Student: How does a nanobody grip a mostly helical surface where small hydrophobic patches lie among acidic and amide side chains that prefer water? That is the problem at this site on a Rogerhendrixvirus nuclease.

The target is: MAAPTNEAGLVKQIVVAVKKQYPDSWIMKVHGGPMQVAGIPDLLIVVHGLLIGAEVKHQKPRESEEHARGRATPIQRAQIEKLRKAGATADVVLSAQETLALIEQAIITNQEKRNG

The starting nanobody is: EVQLVESGGGLVQPGGSLRLSCAASGVTSSDNAMGWFRQAPGKGREFVATHLIFGTAGRTNYADSVKGRFTISRDNAGNSVYLQMNSLRAEDTAVYYCLFVEFFSGGEPEKDYYWGQGTQVTVSS

This is the structural model for those sequences.
Amino acid sequence: MAAPTNEAGLVKQIVVAVKKQYPDSWIMKVHGGPMQVAGIPDLLIVVHGLLIGAEVKHQKPRESEEHARGRATPIQRAQIEKLRKAGATADVVLSAQETLALIEQAIITNQEKRNG
Amino acid sequence: EVQLVESGGGLVQPGGSLRLSCAASGVTSSDNAMGWFRQAPGKGREFVATHLIFGTAGRTNYADSVKGRFTISRDNAGNSVYLQMNSLRAEDTAVYYCLFVEFFSGGEPEKDYYWGQGTQVTVSS
């Protein structure tokens, strides 16, 4: 698949990759609206009963990863922290690979809950 | 078959430091996670830290109770993981277990997980 040229294309690639790796996953694309809570991550993903919030940023040509991640707003970063405090996994992601890594982190981090 | 060799545990005073090491052999996938869980007397096993590699993406993650005091790292080959533990407290006393997880499509978590035999860390006056 060709490299995405914008954030919408990247989100589409992420959804495809997550469904391929976790066929039973549940994914919701969050669309901004006037009545919606500000700063909710672009994707909400459930894998193995674990919630993952992915705030997607497209890294532009010649843009550093640090600068691309820095485009996450204070409101978006606050929502990520709220999700983490509630027991979810959440972060800014720049790629499908980063999103898959975030999901695997959630699975590993919660291994003991499955046994408890 | 992946096999893990842990080292670096011991007895240390509060405020001291230890460095745990875990070497993996039999690794066949560059996409994997290595990390540490611990089990204190009378408690369940709890997450400490992970270092995760997926293609060019890498992630570290820490339990809240160890953030700022513990640092996880890997060697350049990616087959050994280290846990630098600073500012140790009595509550850090536990058996520390190395974890290795290979990533692949549709794998069952328990089938993908390899554990070390554990190394004792004791923080006492």

Tutor: It needs to cover the nonpolar patches without leaving buried polar groups unpaired. All structures and outcomes here are computed predictions, not laboratory measurements. Numbering runs sequentially along each chain, not by an antibody scheme.

Student: The first step is R59D, in CDR2. What happens?

Tutor: It ranks far worse than the start. Binder R59 forms a salt bridge with target D91, hydrogen-bonds to Q105 and lies against A101 and L102. With aspartate, no reliable pose emerges, plausibly because a short acid now faces another acid.

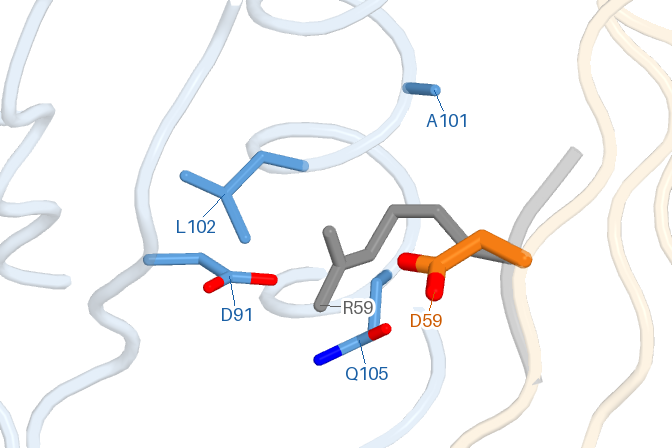
R59D beside target D91, A101, L102 and Q105, with the old side chain gray, the new one orange and target residues blue. Throughout, dashed lines are the polar contacts of just the one model drawn; the text follows the consensus of the predictions, so the two can differ.

Student: What about T50I and L52R in CDR2, with Y113F in CDR3?

Tutor: They come out far behind in the prediction, with no dependable pose. Binder T50 grazes target I108, while binder L52 rests on target A101, E104 and Q105. Arginine may fit poorly there, and phenylalanine lacks the hydroxyl that probably links binder Y113 to target Q111. The causes cannot be separated.

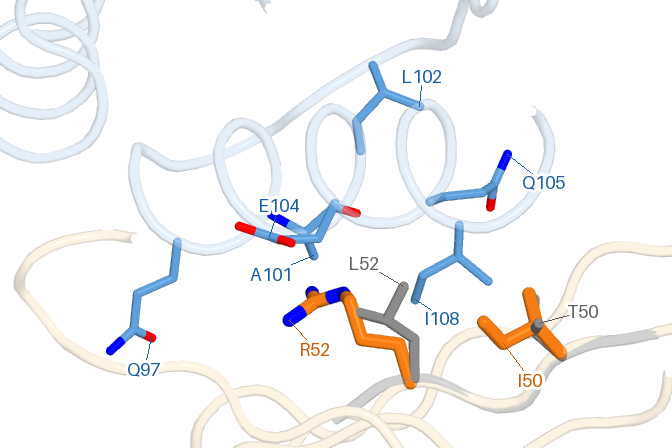
L52R and T50I near target A101, E104, Q105 and I108.

Student: And R59A?

Tutor: The predicted effect is strongly negative, and the binder's placement is uncertain. Alanine brings no repelling charge, so losing arginine's reach and its pairing with target D91 seems damaging in itself.

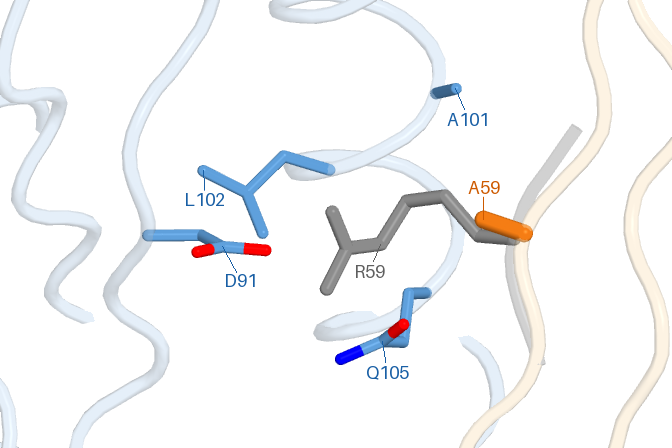
R59A with target D91, A101, L102 and Q105.

Student: How does P109Y, in CDR3, fare?

Tutor: It ranks far better and becomes the running best. Proline makes no lasting contact, whereas tyrosine lies against target Q21 and L100, so its ring probably extends the interface. Binder L99 also replaces V101 against target I108, and binder Y113 gains contact with target E104.

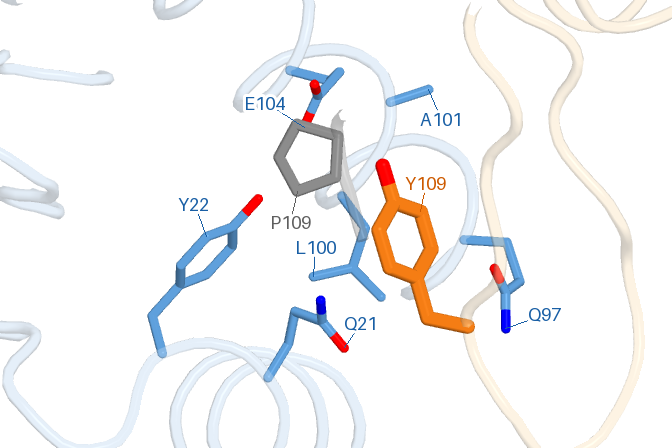
P109Y near target Q21, Y22 and L100.

Student: Keeping Y109, what does K111R do in CDR3?

Tutor: It ranks worse. Both side chains form a salt bridge with target E104, but arginine leans on target I107 instead of E104. The pose shifts, and binder F47 and T50 leave target I108. The broader charged group may fit less well.

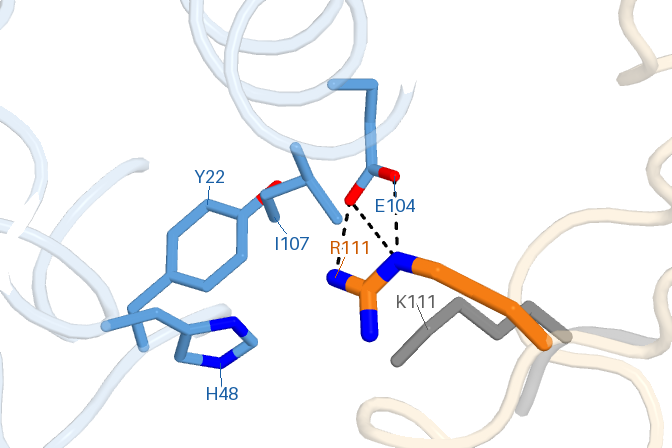
K111R among target Y22, H48, E104 and I107.

Student: And F54I, in CDR2?

Tutor: The predicted effect is negative. Phenylalanine spans target Q97, E98 and A101, while isoleucine misses Q97. Binder D31 and S105 gain hydrogen bonds to that glutamine, apparently without making up for the ring.

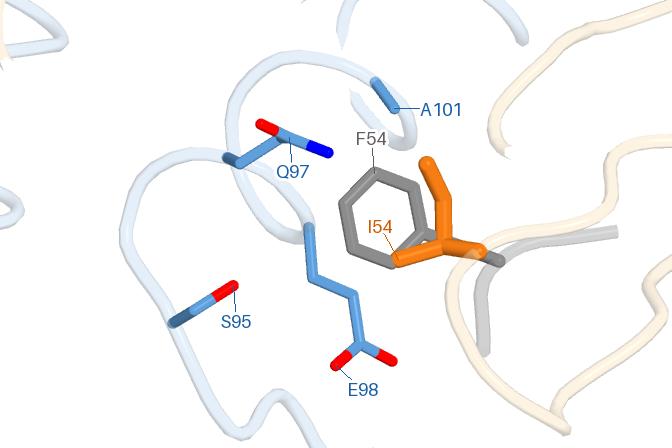
F54I beside target Q97, E98 and A101.

Student: What about T50S, G55H and R59Q, all in CDR2?

Tutor: That step ranks far worse and yields no trustworthy pose. In the running best, binder T50 hydrogen-bonds to target Q105, binder G55 skims target E65, and binder R59 pairs with target D91 and E98. Neutral glutamine cannot form those salt bridges, a likely cause, though not an isolated one.

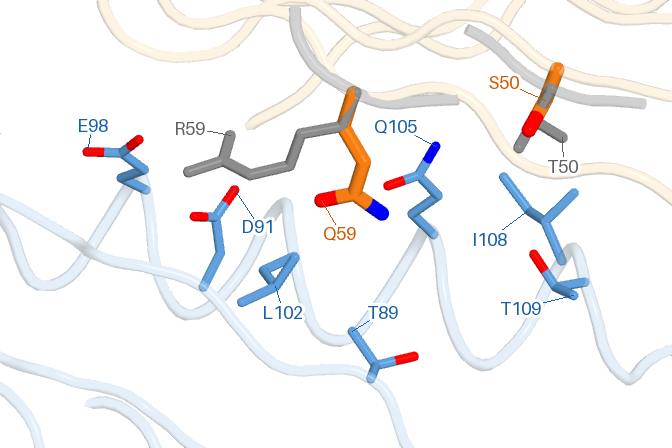
R59Q and T50S near target D91, E98, Q105 and I108.

Student: How about Y113R?

Tutor: It comes out far behind. Tyrosine hydrogen-bonds to target E104 and covers I108, whereas arginine only brushes target I107 and Q111 in a shifted pose. A flexible, charged chain seems a poor substitute for the ring.

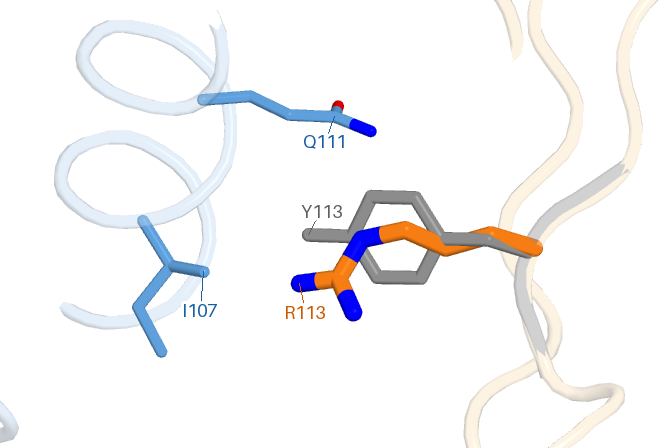
Y113R beside target I107 and Q111.

Student: And F104Y, S105I and K111R together in CDR3?

Tutor: They rank worse. Binder F104 and S105 only graze target Q97. Afterwards, binder Y104 has a backbone hydrogen bond with target Q21, which binder I105 scarcely reaches. Binder R111 keeps the bridge to target E104 and adds a hydrogen bond to Y22, while the pose shifts. K111R also falls behind alone, so it may contribute.

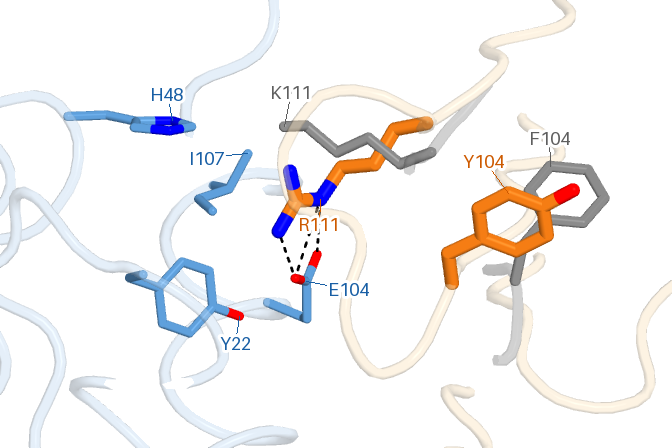
K111R and F104Y with target Y22, H48, E104 and I107.

Student: What do L52E, G55A and S105Y give?

Tutor: A strongly negative predicted effect, with no convincing pose. Binder G55 and S105 hardly meet the target, but L52 sits on target A101 and Q105. Putting glutamate against this acid-rich helix is a plausible cause, though the other mutations may matter.

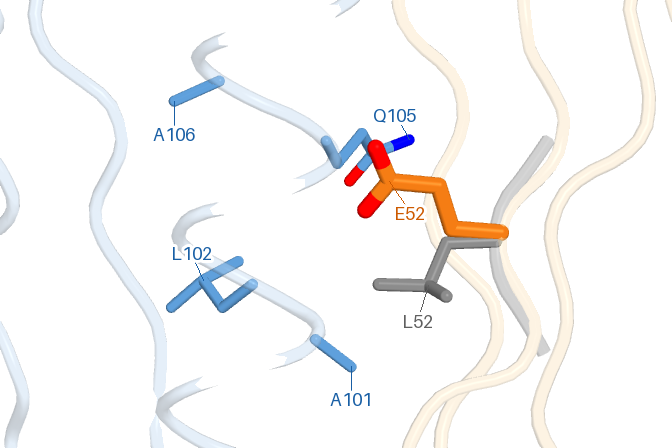
L52E near target A101, L102 and Q105.

Student: What about L52I and F54I, with E108P in CDR3?

Tutor: They come out ahead in the prediction, and all join Y109 in the running best. Binder I52 keeps leucine's contacts with target A101 and Q105 and adds E104 and I108. Binder I54 sits on target L100 and A101, leaving Q97 and E98. Binder P108 trades a salt bridge with target K20 for contact with P23. The pose shifts, and binder T56 hydrogen-bonds to target Q97.

Better nonpolar fit may explain the gain, but no single mutation earns the credit. F54I alone ranks worse, so it either depends on its companions or is carried by them. Binder F47 and T50 leave target I108 here too, so that loss need not be decisive.

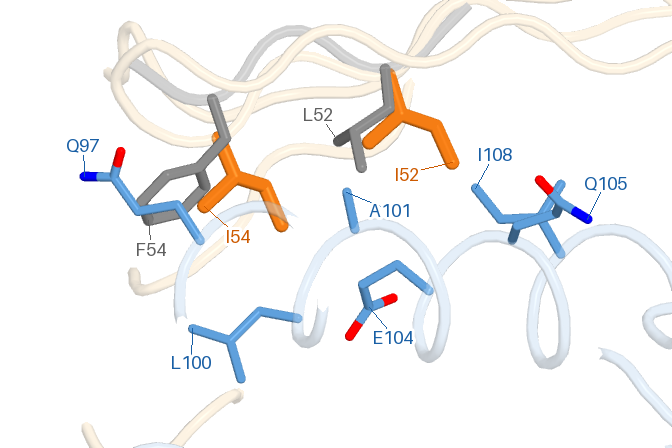
F54I and L52I against target L100, A101, E104, Q105 and I108.

Student: From that design, what does Y113D do?

Tutor: It ranks far worse, and the binder cannot be placed with confidence. Here tyrosine rests against target Q111 and hydrogen-bonds to it. Aspartate probably lacks the reach and surface, and it brings negative charge toward an acidic helix.

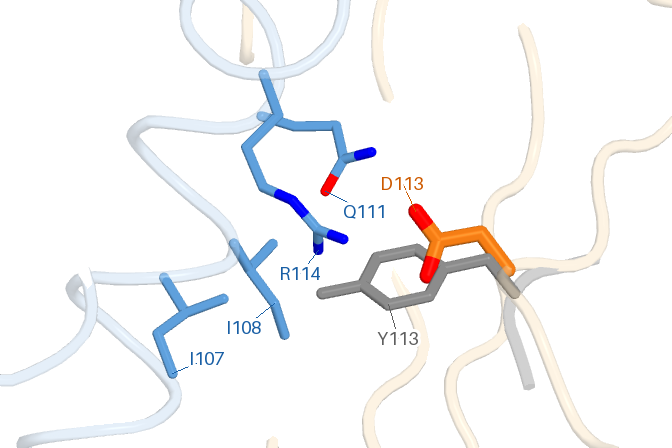
Y113D near target I107, I108, Q111 and R114.

Student: And A33I, in CDR1?

Tutor: The predicted effect is strongly negative. Alanine just reaches target I108, and isoleucine makes fuller contact. But the pose moves: binder I52 loses target E104 and I108, and binder I54 loses target L100. The added bulk seems to displace useful packing.

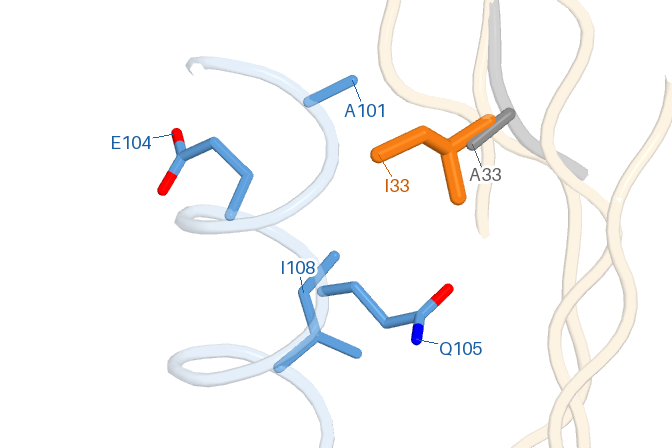
A33I with target A101, E104, Q105 and I108.

Student: How do T50S, F104Y and P108T fare?

Tutor: They come out far behind, without a credible pose. Beforehand, binder T50 brushes target I108, binder F104 meets target Q21, and binder P108 meets target P23. Losing proline may loosen CDR3, but the contacts do not explain so large a drop.

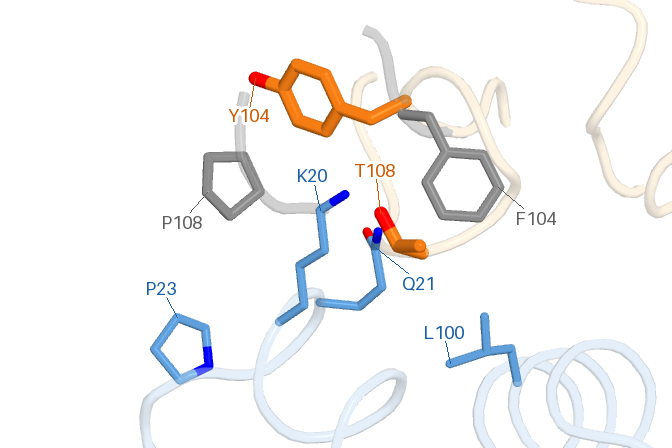
P108T and F104Y near target K20, Q21 and P23.

Student: What about I52W, I54V and R59E?

Tutor: That step ranks far worse, leaving the pose unresolved. Glutamate would face target D91 where arginine pairs with it, in line with the earlier replacements of binder R59. Tryptophan may also crowd the helix around target A101, while valine offers less surface to target L100.

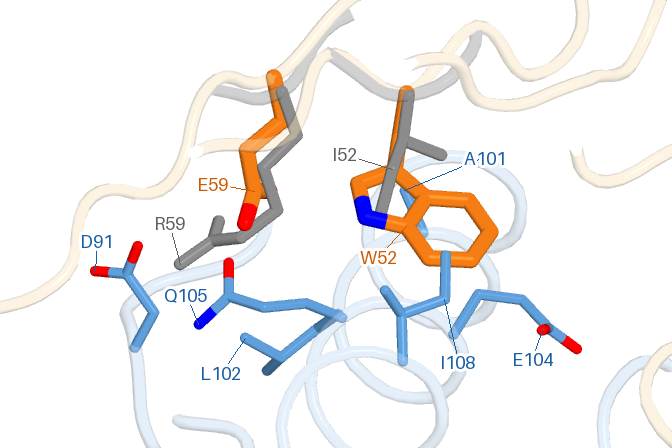
I52W and R59E beside target D91, A101, E104 and Q105.

Student: And F104L?

Tutor: It comes out about level, so the running best stands. Leucine loses phenylalanine's contact with target Q21, while binder Y109 gains a backbone hydrogen bond there. Some packing disappears elsewhere too, yet the ring appears dispensable.

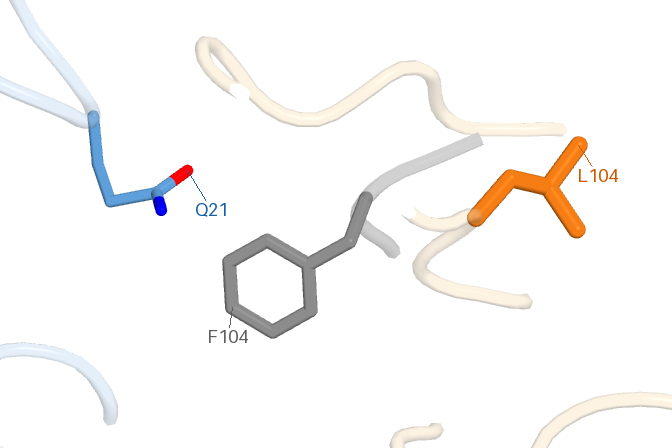
F104L beside target Q21.

Student: Which design is best overall?

Tutor: The one carrying L52I, F54I, E108P and P109Y. It ranks far better than the start, and its predicted interface is moderately confident.

Its sequence is: EVQLVESGGGLVQPGGSLRLSCAASGVTSSDNAMGWFRQAPGKGREFVATHIIIGTAGRTNYADSVKGRFTISRDNAGNSVYLQMNSLRAEDTAVYYCLFVEFFSGGPYEKDYYWGQGTQVTVSS

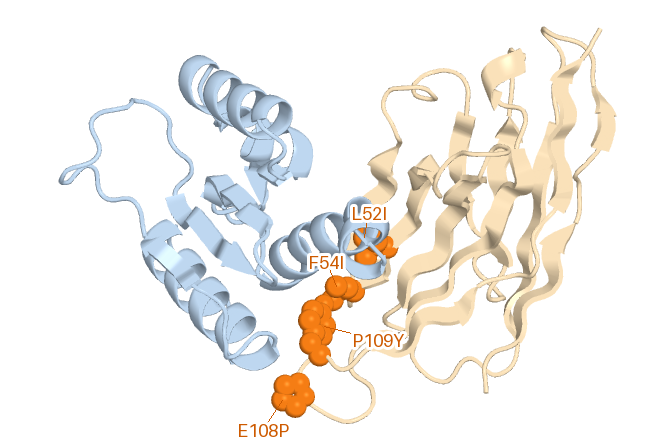
The final complex, with the target pale blue, the binder pale orange and the side chains from L52I, F54I, E108P and P109Y as orange spheres.

Student: So what does this target want from a binder?

Tutor: The predictions favor nonpolar cover along the helix: binder I52 and I54 over target L100, A101 and I108, with binder F37 and V101 also on that isoleucine. Around this they favor long polar partners: binder R59 for target D91, binder K111 for target E104, and binder Y113 for target Q111. Tyrosine at binder 109, which ends up against target Y22, is the only gain traced to a single mutation. Binder P108 meets target P23, though its own contribution is unproven.

They disfavor replacing binder R59 or Y113, enlarging binder A33 and swapping binder K111 for arginine. Charged or very large side chains at binder 52 also look best avoided, although that evidence comes only from combined mutations.